The binder covered a surface of KdsC (3-deoxy-D-manno-octulosonate 8-phosphate phosphatase, from Gammaproteobacteria) where an exposed β-strand ran beside helices rich in charged side chains. All structures and binding effects described here were computed, and none were measured.

Target sequence: MGNIDSQIIKKANAVDLLIFDVDGVLTDGGIYISENGEESKRFFAQDGHGIKILQSINVEIAILSGRYSKSVEVRGKELGIKFIIQNSKDKYSDFKKNFMDKYKPENVCFVGDDIVDINLMKDAGLSITVPGANYNDVRKHADWITPRLGGFGAARDVCDLIYYAKKKNGPE

Starting binder, 67 residues: MKTFDEMEEDLEEEGLYLEEFEISVRGGKIYLTAFARDEDGYLSVFLYEVDDAKIVSDPELIYKEAR

Predicted starting complex, target first:
Amino acid sequence: MGNIDSQIIKKANAVDLLIFDVDGVLTDGGIYISENGEESKRFFAQDGHGIKILQSINVEIAILSGRYSKSVEVRGKELGIKFIIQNSKDKYSDFKKNFMDKYKPENVCFVGDDIVDINLMKDAGLSITVPGANYNDVRKHADWITPRLGGFGAARDVCDLIYYAKKKNGPE
Amino acid sequence: MKTFDEMEEDLEEEGLYLEEFEISVRGGKIYLTAFARDEDGYLSVFLYEVDDAKIVSDPELIYKEAR
């Protein structure tokens, strides 16, 4: 955290709502299907620990995914995430519908990794992507790129950034 | 019934640290496969049954790395 731009720390300090994409962020983005067509998803334990730490200091956590997976529903529920939005056809529209009556964009952090995420990334007060994001346009609209890959600690890196920023001085 | 946190605590009481896990649907049931390592880095893998986002079975050891 010591080499992070002070502007990024300021944006992270302001976060009241943290929204995660799932595939390629909370997971490695892999498709795991058994020979019988049964689906699975793999999660990183430290990501959950980071989420719980942020919840304990009143940062709301949300999931916003263009796909549906029962595994994501289970993971989100067990973490106590109240806003699990799956099958999103337009992530920016669903963000506006579900969150903008309670949260100003400057108090929102969004973590995404693909072209469909760009419109929401443009409006969020803190926009973050992961090293696995392959499109320059996604990276261009990110304020910060996590040190670790999706599914291997990227979400924990985001949680640690926000926690550090809030611990240092409280809200600005 | 146990939360995932309580399952993780049980593993820690045995000197095992949860690293990653897989949530899968098989035959209409939900399973959790836990990948946990001891302090020396040796892997143990456990299978649990999940219902309503809770652990509802005892751990089933399905793999333990030899020392």

The binder's first strand paired with the target through backbone hydrogen bonds to target E39, K41, F43 and A45. Its first helix faced target H49, K52 and E78. Each candidate was made from the working design, meaning the best design up to that point.

## Candidate 1: L18Y, I23T, F35Y

Binder L18 rested on target A45, I23 nestled among target F43, S71, V74 and R75, and binder F35 had no steady partner. Computed binding went down sharply, and no reliable pose emerged. A polar threonine may have suited the I23 site poorly, but its effect was not isolated.

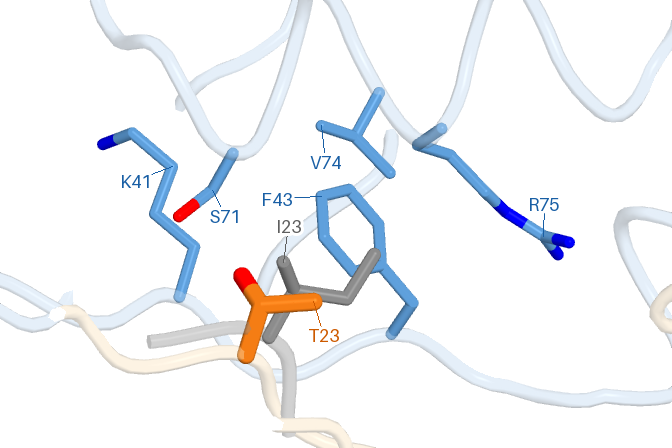
I23T, laid onto the earlier design's pose near target F43, S71, V74 and R75, with the old side chain gray, the new one orange and target residues blue. The close-ups each come from a single predicted structure, whose polar contacts are dashed; some don't hold up in repeat predictions, and the text doesn't count them.

## Candidate 2: E8I, S44T

Binder E8 lay against target H49 and hydrogen-bonded to it, while binder S44 made no lasting contact. The candidate ranked far worse and could not be placed with confidence. An isoleucine side chain cannot hydrogen-bond to histidine, which may have contributed.

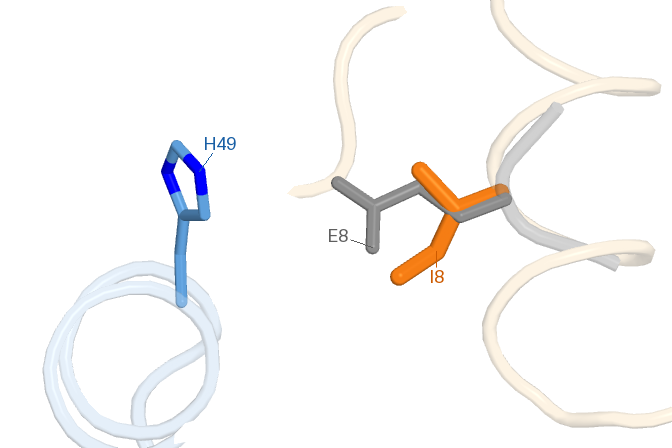
E8I beside target H49.

## Candidate 3: S24N, R26Y

On the binder's pairing strand, S24 touched target S40 and R26 touched target E38. The predicted loss was large. The pose was too uncertain for its contacts to offer an explanation.

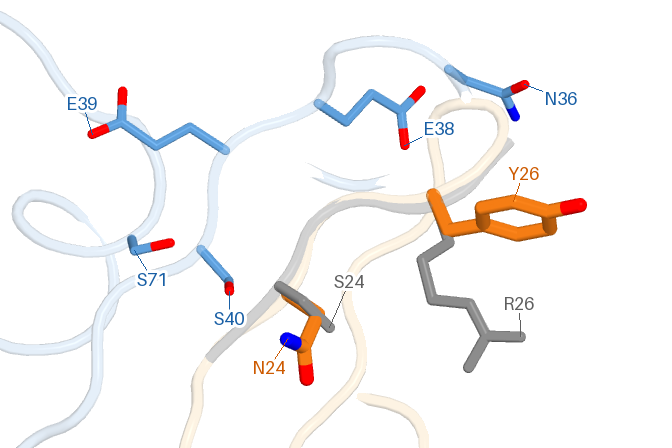
R26Y and S24N near target E38, E39 and S40.

## Candidate 4: F4S, D5Y, L18F

Binder F4 leaned on target E78, D5 formed a salt bridge with target K52, and L18 met target A45. Predicted affinity was lower. The new S4 hydrogen-bonded to target R75 and E78, Y5 lay on target H49, and F18 stayed on target A45. These contacts perhaps failed to make up for the lost F4 ring and salt bridge.

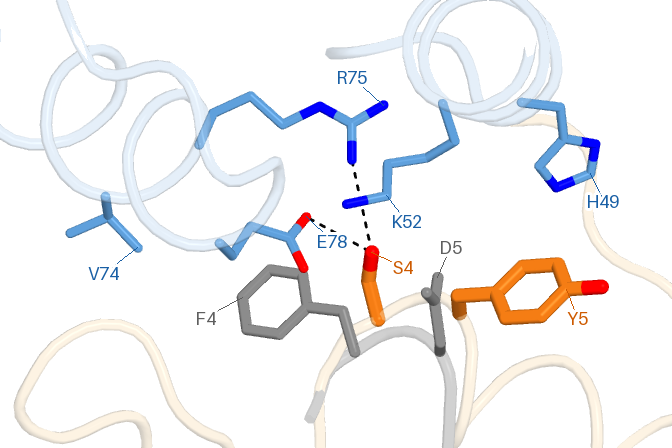
F4S and D5Y with target H49, K52, R75 and E78.

## Candidate 5: F4L, E20D, G27N

Binder F4 contacted target E78, E20 paired its charge with target R42, and the G27 backbone bonded to target E38. Computed binding went far down. All these interactions survived, and D20 also reached target F44, so the contacts did not explain the drop.

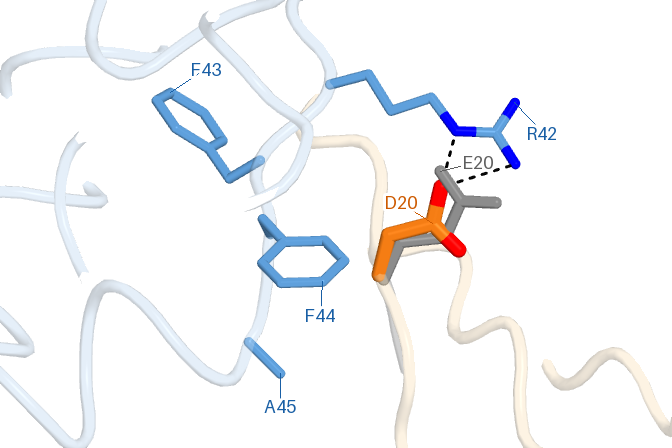
E20D near target R42 and F44.

## Candidate 6: D5F, I23T

Binder D5 held the salt bridge to target K52, and I23 filled the space among target F43, S71, V74 and R75. This candidate ranked worse. F5 touched target H49, K52 and L79 but offered no charge. T23 kept its backbone bonds and added a hydrogen bond to target S71, yet lost the isoleucine's packing. Either trade could have been costly.

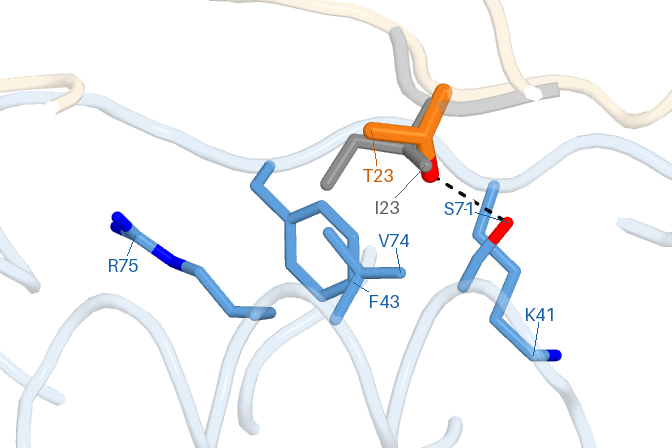
I23T among target F43, S71, V74 and R75.

## Candidate 7: E19Y, E20S, R26A

Binder E19 made a backbone bond with target A45, E20 a salt bridge with target R42, and R26 a contact with target E38. The result was a predicted gain, and all three replacements entered the working design. Y19 retained the backbone bond, S20 hydrogen-bonded to the backbone of target F43, and A26 only grazed target E38. Binder E22 took over the bridge to target R42, so the serine may have added a bond at little cost.

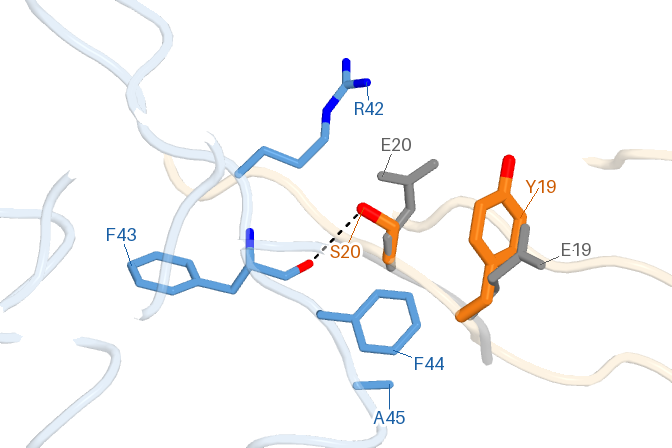
E20S and E19Y along target R42, F43, F44 and A45.

## Candidate 8: F4L, G27H

Binder F4 sat against target E78, and G27 bonded through its backbone to target E38. Computed binding went down. Both contacts persisted, leaving the cause unclear. As in candidate 5, the aromatic ring or glycine's backbone freedom may have been missed.

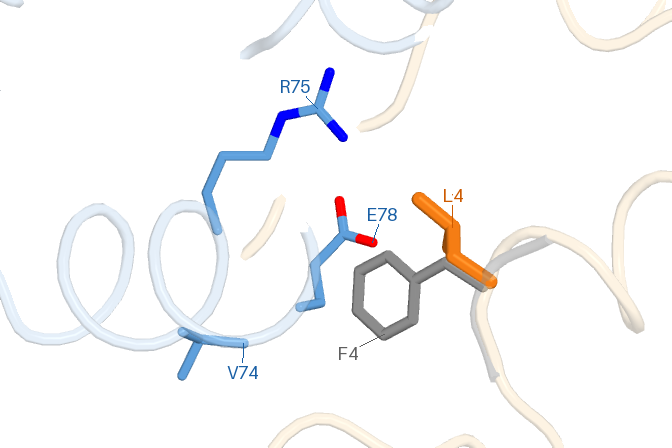
F4L near target V74, R75 and E78.

## Candidate 9: E22M, A26R

Binder E22 was salt-bridged to target R42, while A26 scarcely reached target E38. Predicted affinity was higher, and both replacements were kept. M22 lay against target Y32 and R42, and the restored R26 regained target E38. Binder S24 exchanged packing for a hydrogen bond to target S40, and binder F35 lost a contact with target R42. Flexible, nonpolar methionine plausibly helped by spanning the tyrosine and the arginine, though it was not tested alone.

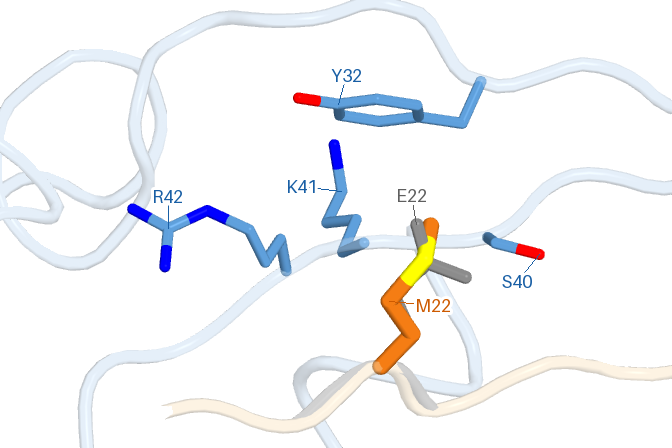
E22M with target Y32 and R42.

## Candidate 10: Y19E, I30V

Binder Y19 bonded to target A45 through its backbone, and I30, on the second strand, touched target K70 and V74. The candidate ranked better and became the working design. The restored E19 and the smaller V30 had the same partners as before, so the contacts left the gain unexplained.

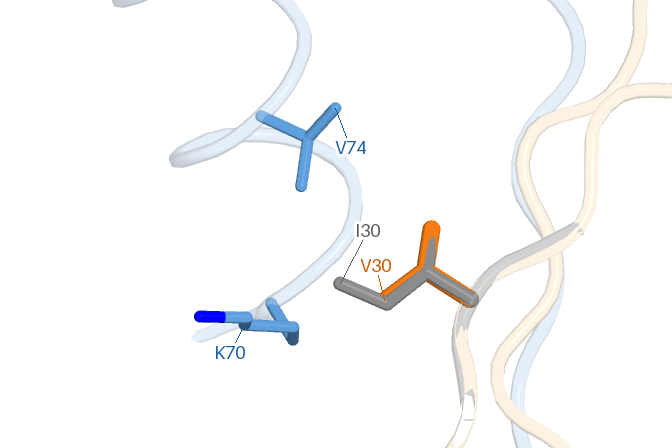
I30V beside target K70 and V74.

## Candidate 11: F4T, M22L

Binder F4 rested on target E78, and M22 spanned target Y32 and R42. A large predicted loss followed. T4 still touched target E78 and added a hydrogen bond, while L22 reached only target R42. The shorter reach of leucine, the missing F4 ring, or both were likely responsible.

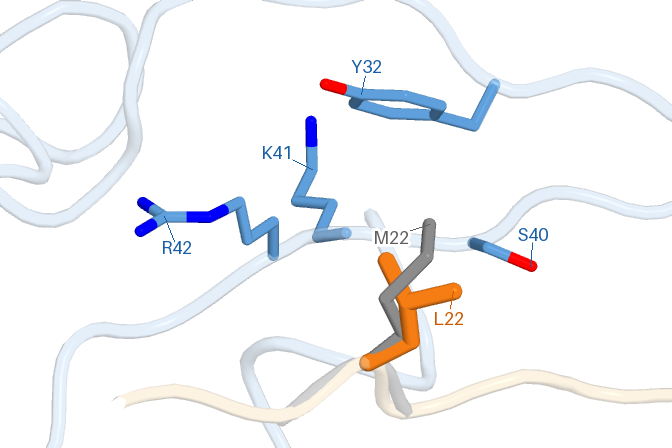
M22L near target Y32 and R42.

## Candidate 12: F4I, E19Q, I23V

Binder F4 met target E78, E19 paired with target A45, and I23 contacted target F43, S71, V74 and R75. Predicted affinity was much lower. I4 and Q19 preserved their contacts, but V23 no longer reached target R75. Valine, one carbon smaller, may have underfilled the site, although the other replacements could share the blame.

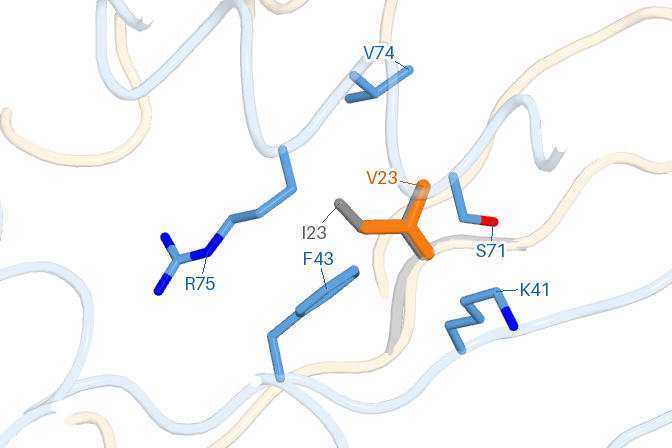
I23V among target F43, S71, V74 and R75.

## Candidate 13: A36S, A53D

Binder A36 had no regular contact with the target, and A53, in a binder loop, touched target K77 and E78. Computed binding was about unchanged, and the working design stood. S36 gained no partner and D53 kept both neighbours, whose opposite charges may have offset each other. Binder D5 also came near the like-charged target E78.

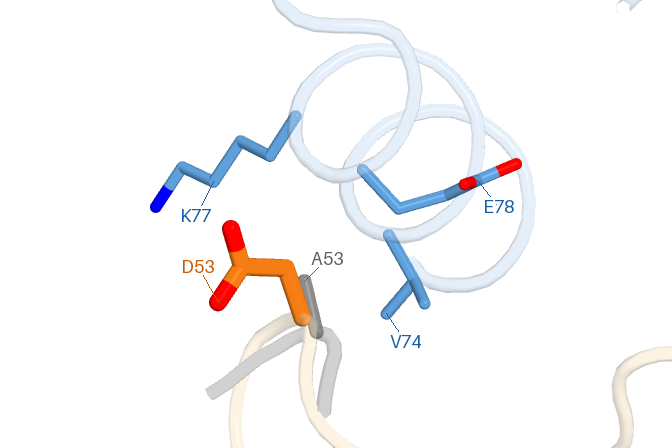
A53D beside target K77 and E78.

## Candidate 14: L18Q, E19L

Binder L18 and E19 both engaged target A45, by packing and by a backbone bond respectively. The pair of replacements ranked worse. Q18 had no steady contact, although L19 and binder F21 now touched target A45. Packing was also lost between binder E8 and target H49, and between binder V30 and target K70. A leucine one position along apparently could not substitute for L18.

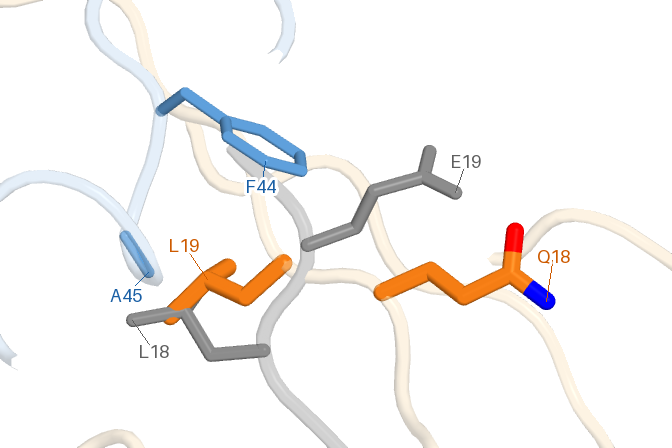
E19L and L18Q near target F44 and A45.

## Candidate 15: F4A, F21Y

Binder F4 touched target E78, while F21 paired with the backbone of target F43 and lay against target F43 and R75. The outcome was a predicted loss. A4 still met target E78, and Y21 added hydrogen bonds to target R75 and E78. However, binder M22 lost target R42 and binder I23 lost target R75. The hydroxyl may have disturbed nearby packing, but shrinking F4 could equally have mattered.

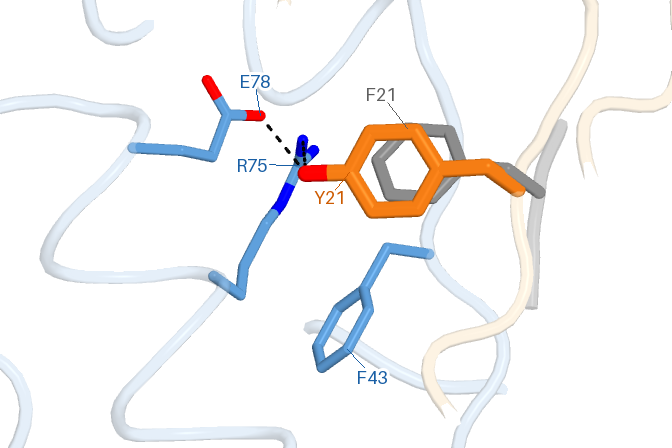
F21Y with target F43, R75 and E78.

## Candidate 16: F4H, D5Y, V30W

Binder F4 adjoined target E78, D5 bridged to target K52, and V30 touched target K70 and V74. Computed binding went down steeply. H4 kept its partner, Y5 touched target K52 without a salt bridge, and W30 met only target K70. Binder S24 lost its bond to target S40, and V25 its contact with target K70, suggesting that tryptophan crowded the neighbouring strand.

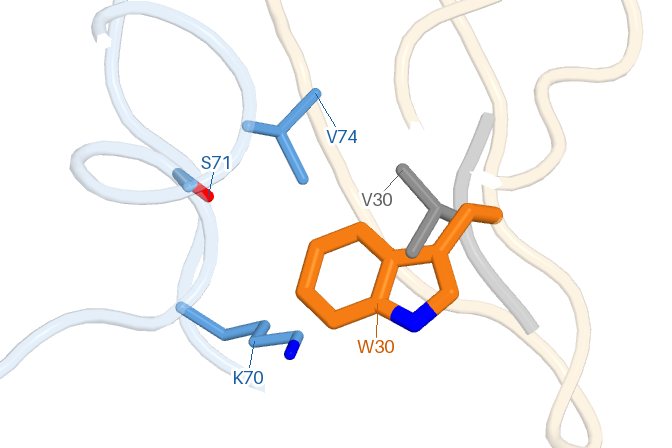
V30W near target K70, S71 and V74.

## The final design

Candidate 10 was the best overall and ranked far better than the start. It carried E20S, E22M and I30V, with binder positions 19 and 26 back at their original residues.

Final sequence: MKTFDEMEEDLEEEGLYLESFMISVRGGKVYLTAFARDEDGYLSVFLYEVDDAKIVSDPELIYKEAR

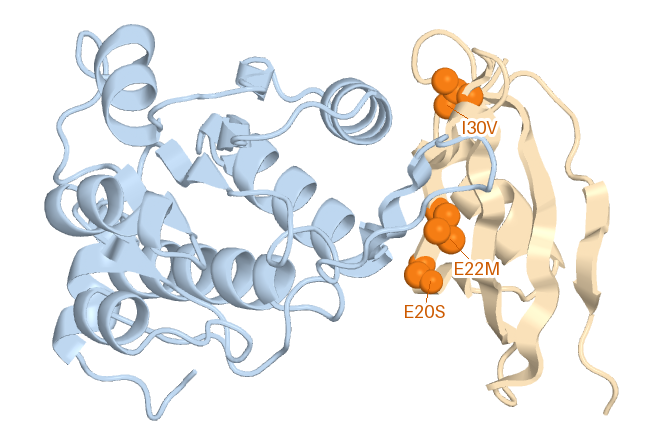
The final complex, with the target pale blue, the binder pale orange and the side chains that differ from the start as orange spheres.

## What the predictions favored

The predictions favored a binder strand whose positions 19, 21, 23 and 25 paired with the target's backbone, reinforced by nonpolar side chains. These were L18 on target A45, F21 on target F43 and R75, M22 across target Y32 and R42, and I23 between the target's strand and helix. The best design also had small polar serines at 20 and 24, glycine at 27 and a compact valine at 30. Its acidic D5, E8 and D52 met target K52, H49 and K77 respectively, and its F4 lay on target E78.

Every candidate that replaced binder F4, D5 or I23 ranked worse. The predictions also argued against a polar glutamine at binder position 18, leucine at 22 and tryptophan at 30, and extra hydrogen bonds often failed to compensate for lost packing. Because replacements always came in groups, each of these preferences remained an inference.